# Minibinder design against a Staphylococcus aureus ECF transporter ATPase

A site built largely from strands poses a double chemical problem: its backbone needs hydrogen-bond partners, while its mixture of nonpolar and charged side chains needs compatible neighbours. Here that site belonged to the ATPase component of the general energizing module of ECF transporters from Staphylococcus aureus.

Target sequence: MNPDIIVVDEPTAGLDPQSKRQVMRLLKSLQTDENKTIILISHDMNEVARYADEVIVMKEGSIVSQTSPKELFKIKKKLADWHIGLPEIVQLQYDFEQKYQTKLKDIALTEEAFVSLYKEWQHEK

Starting 74-residue minibinder: PPRRFRWRAERLNLGGRDLPVLVAVPEDEDSDPPAEELVRRLGFRSMEEFLAVANIAAKRPGIVAVINEDKPPQ

Structure prediction before any mutation:
Amino acid sequence: MNPDIIVVDEPTAGLDPQSKRQVMRLLKSLQTDENKTIILISHDMNEVARYADEVIVMKEGSIVSQTSPKELFKIKKKLADWHIGLPEIVQLQYDFEQKYQTKLKDIALTEEAFVSLYKEWQHEK
Amino acid sequence: PPRRFRWRAERLNLGGRDLPVLVAVPEDEDSDPPAEELVRRLGFRSMEEFLAVANIAAKRPGIVAVINEDKPPQ
């Protein structure tokens, strides 16, 4: 495997939510259609959750974490130490779990994934 | 070991938004040193730090997100 690497820095900065989604969908299409690797520099956790295959956290000149988005958003104490917030859908899931005193089988990175986890939870009740 | 990349500044149009991007291709020959300035503008403290990230990303195609605490968000 030897794909080209494209580095994109905060490509959706300053855009409204609909425009952000459009840009990210086009970027994802470029990645898949041309079998490329994209290094996405971003502080938008909704984008990271929805689109990233892997997340690297850099702090003080070094890599402090290399994980999947799912694993990253499970380590809440370290996220606070790194000043990294939760994606909206992850926050919604944690709020749901607290309200209903339950724990879903996995962490949802998208609305569609959350609905699927919710339906599974309902069938097991 | 460190890898040598030929880094080119290119422009990418995404939904009417024209973005400057940095494109890497494998290269055995010496590259022009301007890449170090671009690497710093991207928020990496050194070429070595950036290459560590690039080597991880090069293992498979996909989107690798970098959250850089050394470059605070706007």
């Amino acid at each position: 495997m030897n794909p080209d690497i494209i580095v994109v820095d905060e490509p959706t900065a300053g855009l409204d939510p609909q425009s952000k989604r459009q840009v990210m969908r086009l970027l994802k299409s470029l990645q898949t259609d041309e079998n490329k690797t994209i290094i996405l520099i971003s502080h938008d956790m909704n984008e990271v959750a929805r689109y990233a295959d892997e997340v690297i956290v850099m702090k003080e000149g070094s890599i402090v974490s290399q994980t999947s988005p799912k694993e990253l958003f499970k380590i809440k104490k370290k996220l606070a130490d790194w000043h990294i917030g939760l994606p909206e859908i992850v926050q919604l899931q944690y709020d749901f779990e607290q309200k209903y005193q339950t724990k879903l089988k996995d962490i949802a990175l998208t609305e569609e994934a959350f609905v699927s986890l919710y339906k599974e939870w309902q069938h097991e009740k | 070991p460190p890898r040598r990349f030929r880094w080119r500044a290119e422009r990418l149009n995404l939904g009417g938004r024209d973005l400057p991007v940095l494109v890497a291709v494998p290269e055995d020959e010496d590259s022009d040193p301007p890449a170090e300035e671009l690497v710093r503008r991207l928020g990496f403290r050194s070429m070595e730090e950036f290459l560590a990230v690039a080597n991880i990303a090069a293992k498979r195609p996909g989107i690798v997100a970098v959250i850089n605490e050394d470059k605070p968000p706007q």

All structures and binding effects described here were computed, and none was tested by experiment. At the start, binder strand 2 ran beside the target's N-terminal strand, strand 3 paired between two other target strands, and two helices added side-chain contacts. Each step made substitutions in the working design, the best binder up to that point.

## Helix 2, strand 3 and the tail

With A57->L in helix 2, the binder was predicted to bind more weakly. Alanine had rested against target I39. Leucine also reached target I56, but binder V53 and I56 both lost contact with that residue, suggesting that the larger side chain displaced its neighbours.

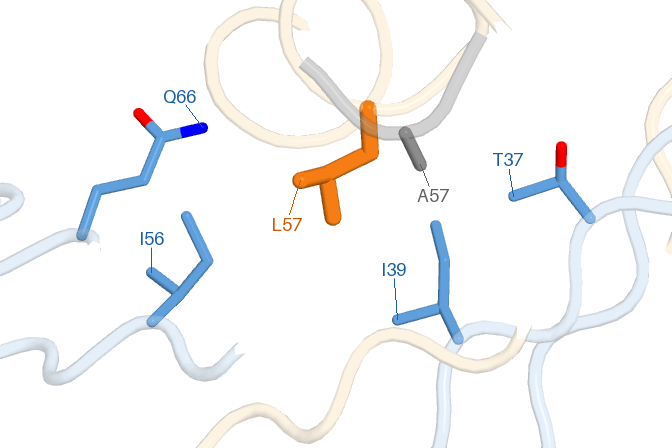
A57->L near target I39 and I56, with the old side chain gray, the new one orange and target residues blue. These views use one predicted model apiece and draw its polar contacts as dashes; the description keeps to bonds found in a majority of the models.

A65->V in strand 3 left the ranking about the same. Valine kept alanine's backbone bonds to target E54 and I56 and its contact with V48, adding target L40 and A52. There seemed to be room for branching, but no clear benefit, so alanine stayed.

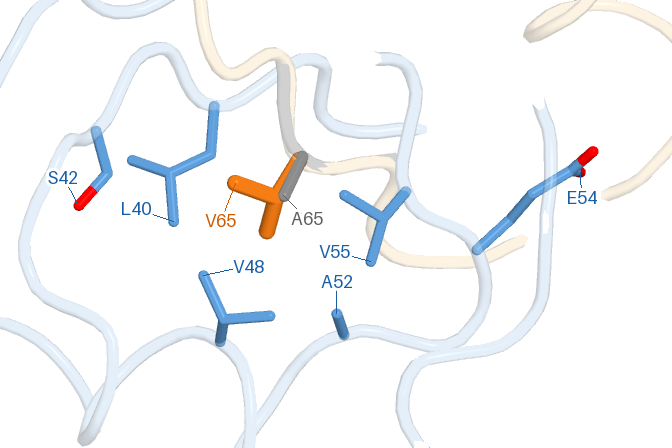
A65->V among target L40, V48 and A52.

A58->S + K71->Q made little difference to predicted binding and was not kept. Either residue at helix position 58 only grazed target I5. In the tail, glutamine gave up lysine's salt bridge to target D9 and a backbone hydrogen bond to target H43, so these appeared dispensable here.

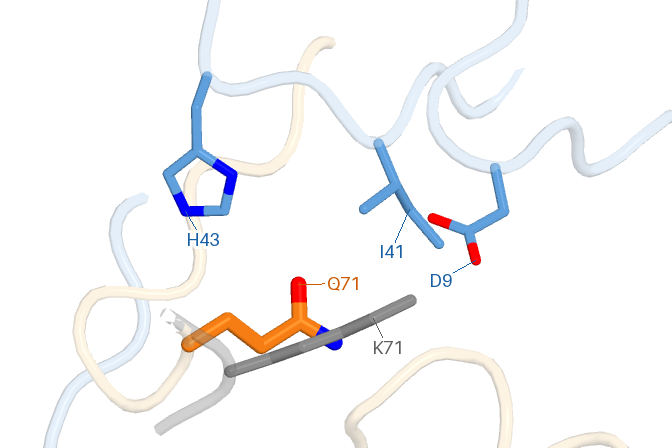
K71->Q near target D9, I41 and H43.

## Strand 2 and the surrounding strands and loops

P20->L in strand 2 was predicted to bind far more tightly and became the working design. Proline had made no lasting target contact, whereas leucine lay against target P3 and formed backbone hydrogen bonds with target I5 and V7. Binder D18 also paired with target D4. Proline lacks a backbone NH, so replacing it probably allowed more extensive strand pairing, with the nonpolar side chain helping to settle it.

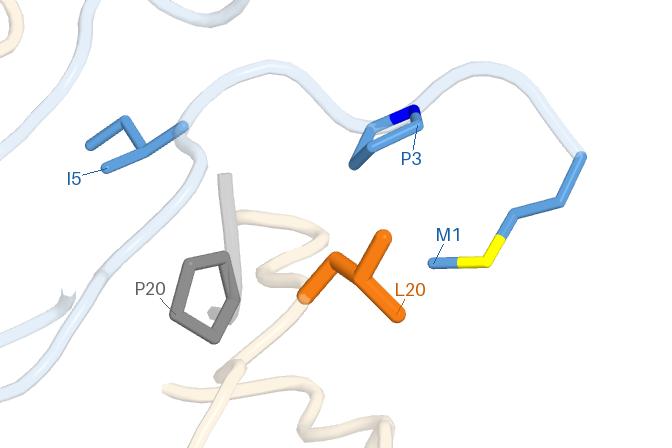
P20->L beside target M1, P3 and I5, with the old binder laid onto the new pose.

R11->L + A58->W + N68->T ranked far lower. Strand 1 lost the arginine's contact with target M1, and threonine in strand 3 kept the backbone bond to target H43 but no longer reached M58. Tryptophan gained contacts with target N2 and I5. No single substitution could be assigned the loss.

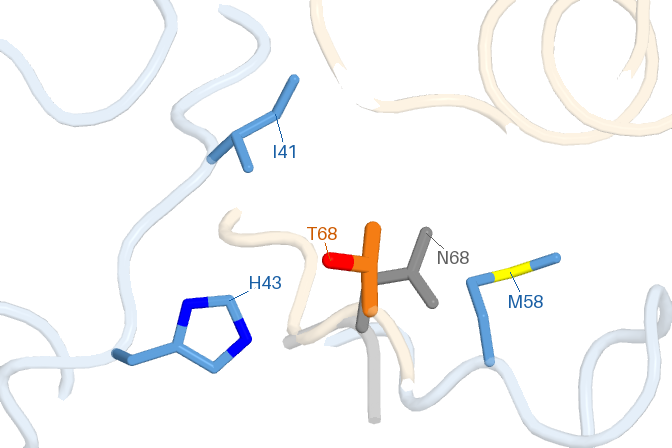
N68->T near target I41, H43 and M58.

The loop pair S31->G + P33->I was expected to give a stronger binder and was carried forward. Neither position held a target contact before or after, although binder D70 newly touched target K59. Greater loop freedom may have helped, but the contacts did not explain the gain.

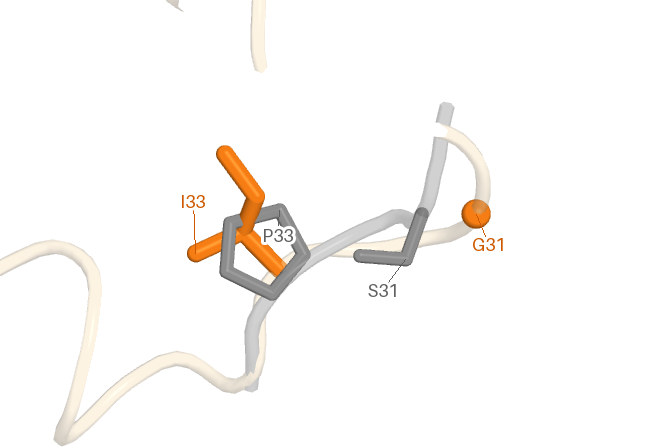
S31->G + P33->I, with no target residue close enough to draw.

## The tail, helices and paired strands

E69->Q scored about level with the working design, which was retained. Backbone pairing with target M58 and contact with K59 persisted, while a hydrogen bond to target H83 gave way to one with the backbone of target W82. The negative charge seemed unnecessary.

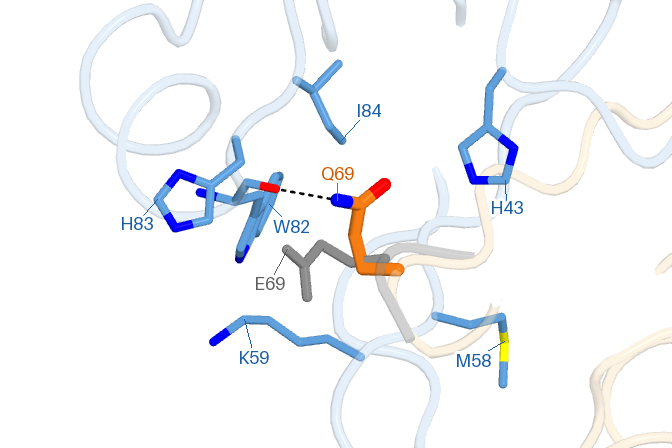
E69->Q beside target M58, K59, W82 and H83.

A57->Q + R60->Y was far inferior by the score. Alanine had met the nonpolar target I39, and arginine had formed a salt bridge with target E54 and a backbone bond to T37. The variant could not be placed reliably on the target, so its contacts and the cause of the decline remained uncertain.

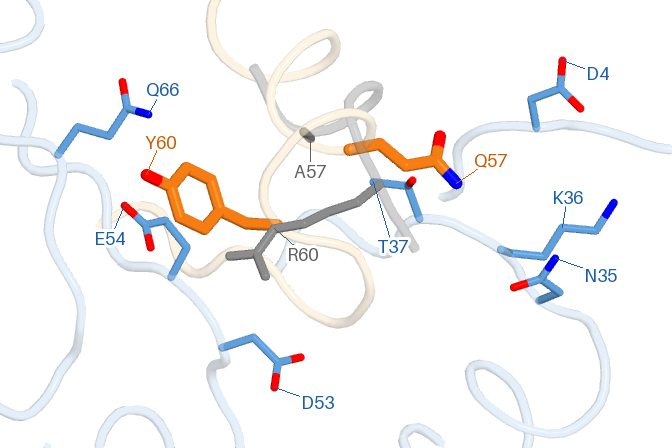
A57->Q + R60->Y with target T37, D53 and E54.

For L22->F + V23->Q + E69->Q, predicted binding hardly moved, and the set was not adopted. Phenylalanine added target I6 to leucine's contact with V8. Binder Q23 hydrogen-bonded to target D9, which valine had only brushed, while Q69 again bonded to the backbone of target W82. Extra contacts did not guarantee a gain.

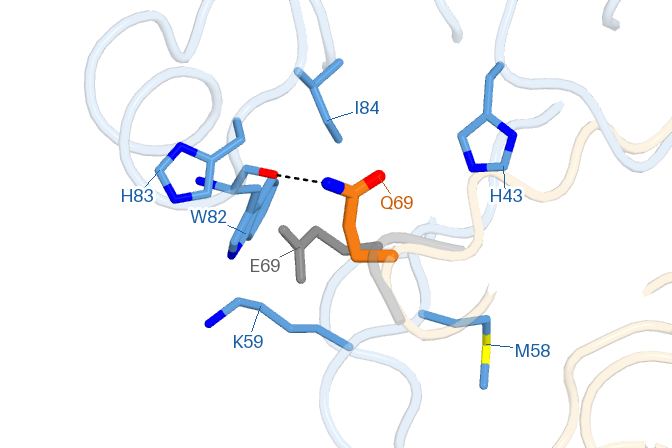
E69->Q near target M58, K59, W82 and H83.

L42->Q + I63->T + N68->K was predicted to bind far more weakly. Glutamine in helix 1 lost leucine's contact with target V7. Threonine preserved the pairing of strand 3 but no longer reached target K28 and Q31, and lysine kept asparagine's contacts. Making two nonpolar positions polar was a plausible cause, though their effects were not separated.

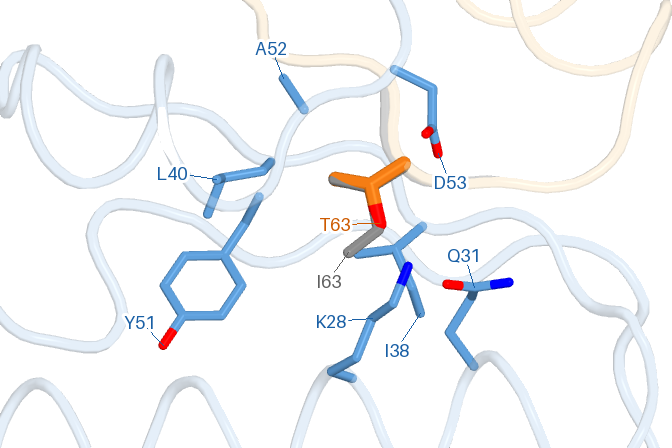
I63->T among target K28, Q31, I38, L40 and Y51.

L22->F + V23->Q + D32->P ranked higher and became the working design. Binder F22 again spanned target I6 and V8, Q23 bonded to target D9, and binder K71 gained packing against target E10, I41 and H43. Loop position 32 had no stable target contact as either residue. Since the two strand substitutions had been neutral alongside E69->Q, proline may have contributed by restraining the loop, but it was never tried alone.

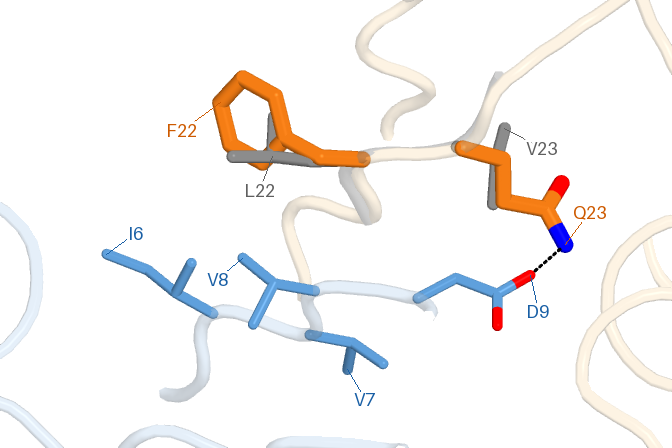
L22->F + V23->Q along target I6, V7, V8 and D9.

## Around the target's N-terminal strand

A weaker binder was expected from R17->A + D18->S + V53->I. Position 17 stayed at the fringe of the interface, serine kept the backbone pairing with target D4 and I5, and isoleucine added target I39 to valine's contacts. Binder K71 lost its packing against target E10 and I41, but the substituted positions offered no clear explanation.

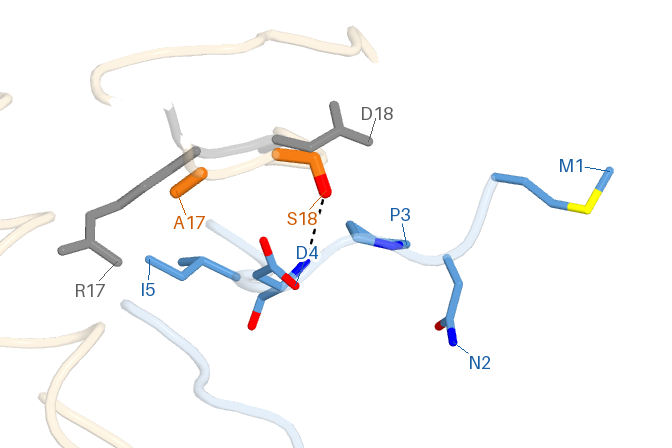
R17->A + D18->S near target P3, D4 and I5.

L20->P + F22->L ranked far below the working design. Proline lost the contact with target P3 and the pairing with I5 and V7, while L22 paired only with target V7 and no longer met I6 or V8. Given the earlier effect of P20->L alone, proline was probably the main cause.

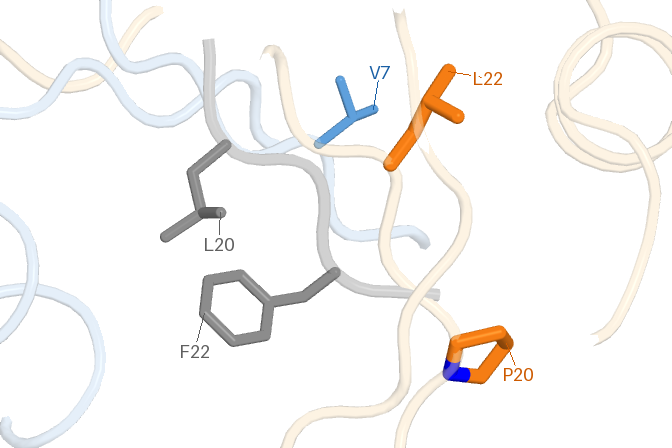
L20->P + F22->L with target V7, the old binder laid onto the new pose.

With Q23->E, the design was predicted to bind far more weakly. A neutral amide that had hydrogen-bonded to target D9 became a carboxylate close to that acid. The two side chains are similar in size, which pointed to charge repulsion and the loss of a hydrogen-bond donor.

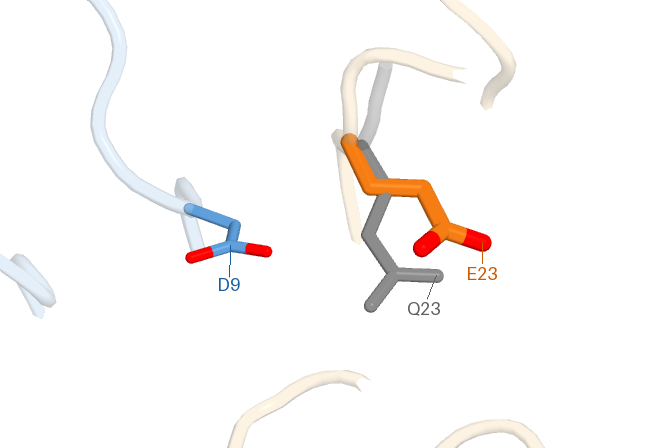
Q23->E beside target D9.

D18->E + I63->N + K71->M was much inferior by the score. Glutamate retained the pairing with target D4 and I5. Asparagine lost isoleucine's packing against target K28, I38, L40 and A52, and methionine lost the salt bridge to target D9 and most neighbouring contacts. That bridge had been expendable earlier, making position 63 a likely contributor, though it was not isolated.

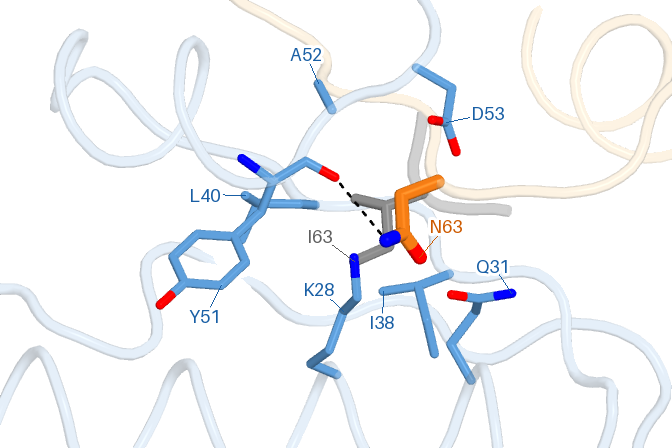
I63->N among target K28, Q31, I38, L40 and Y51.

L19->F ranked about the same, and leucine was retained. Both side chains lay against target I5, so the aromatic ring apparently offered little that leucine did not already supply.

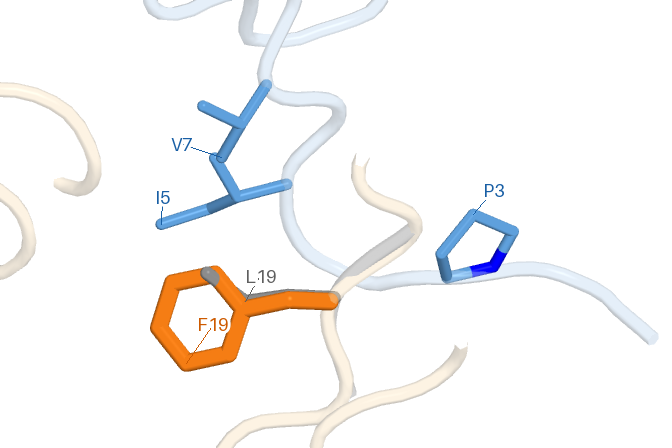
L19->F near target P3, I5 and V7.

L42->D was expected to make a far weaker binder. Leucine had covered target V7, D9 and I41, whereas aspartate met only D9. The substitution probably paid twice, by removing nonpolar packing and by bringing two negative charges together.

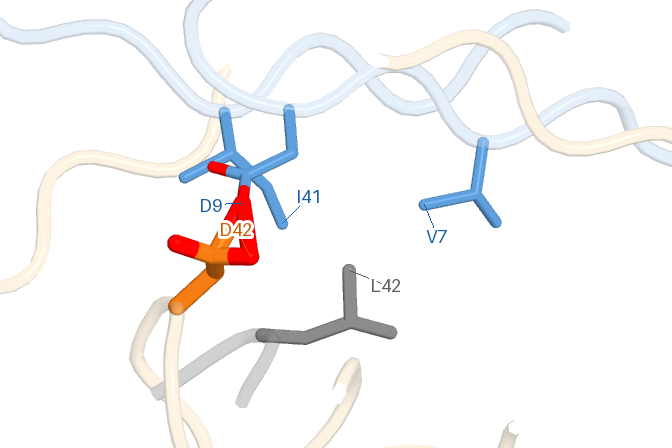
L42->D beside target V7, D9 and I41.

L20->E ranked lower. Glutamate kept neither leucine's contact with target P3 nor its backbone bonds to target I5 and V7. Because glutamate has a backbone NH, that group alone seemed insufficient, and the pairing probably also depended on a suitable side chain such as nonpolar leucine.

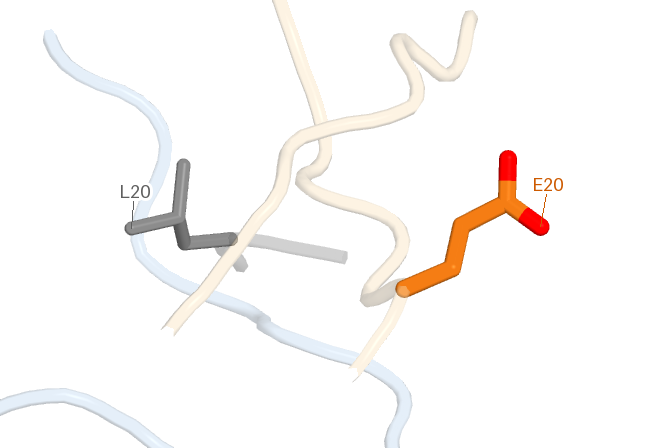
L20->E with the old binder laid onto the new pose and no target residue close enough to draw.

At the binder's C-terminus, Q74->R left predicted binding essentially unchanged and was not kept. Arginine preserved the contact with target A13 and added packing and a backbone hydrogen bond to target E10, with no evident benefit.

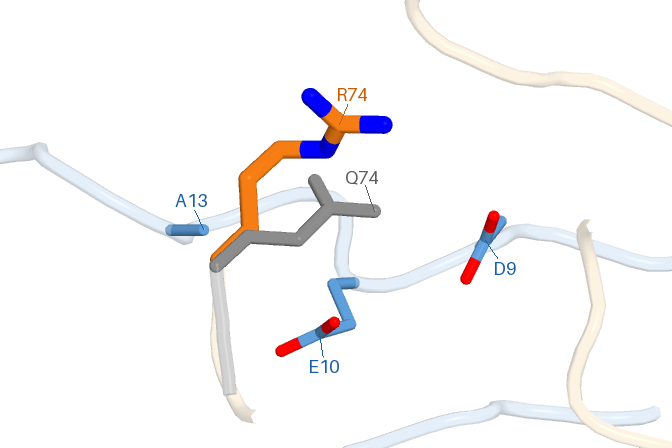
Q74->R near target D9, E10 and A13.

## The whole interface

The best design combined P20->L + L22->F + V23->Q + S31->G + D32->P + P33->I. It ranked far above the start, and its interface was modelled with confidence.

Final sequence: PPRRFRWRAERLNLGGRDLLVFQAVPEDEDGPIPAEELVRRLGFRSMEEFLAVANIAAKRPGIVAVINEDKPPQ

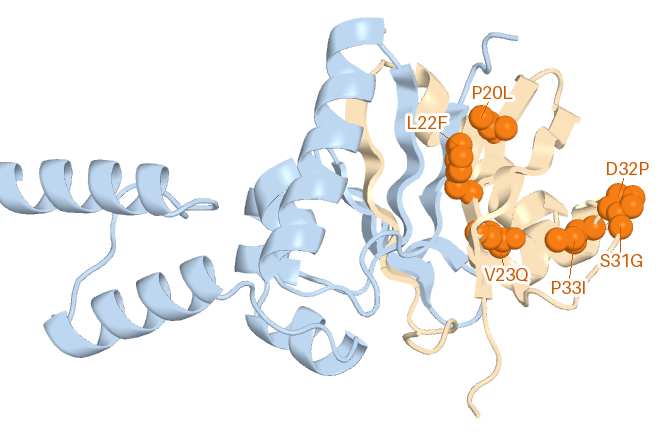
The final complex, with the target pale blue, the binder pale orange and side chains differing from the start as orange spheres.

The predictions favored backbone pairing along binder strands 2 and 3, supported by nonpolar side chains. On strand 2, that meant leucine at 20, leucine or phenylalanine at 19 and 22, and an uncharged residue such as glutamine at 23. Strand 3 packed through I63 and I67 and accepted alanine or valine at 65. The helices were best served by leucine at 42 and a small alanine at 57, while tail positions 69 and 74 tolerated the polar replacements tried.

The predictions argued against proline or glutamate at binder position 20, extra bulk at 57 and, on evidence from combined substitutions only, polar residues at 63. They strongly disfavored acidic side chains at binder positions 23 and 42, both of which faced target D9.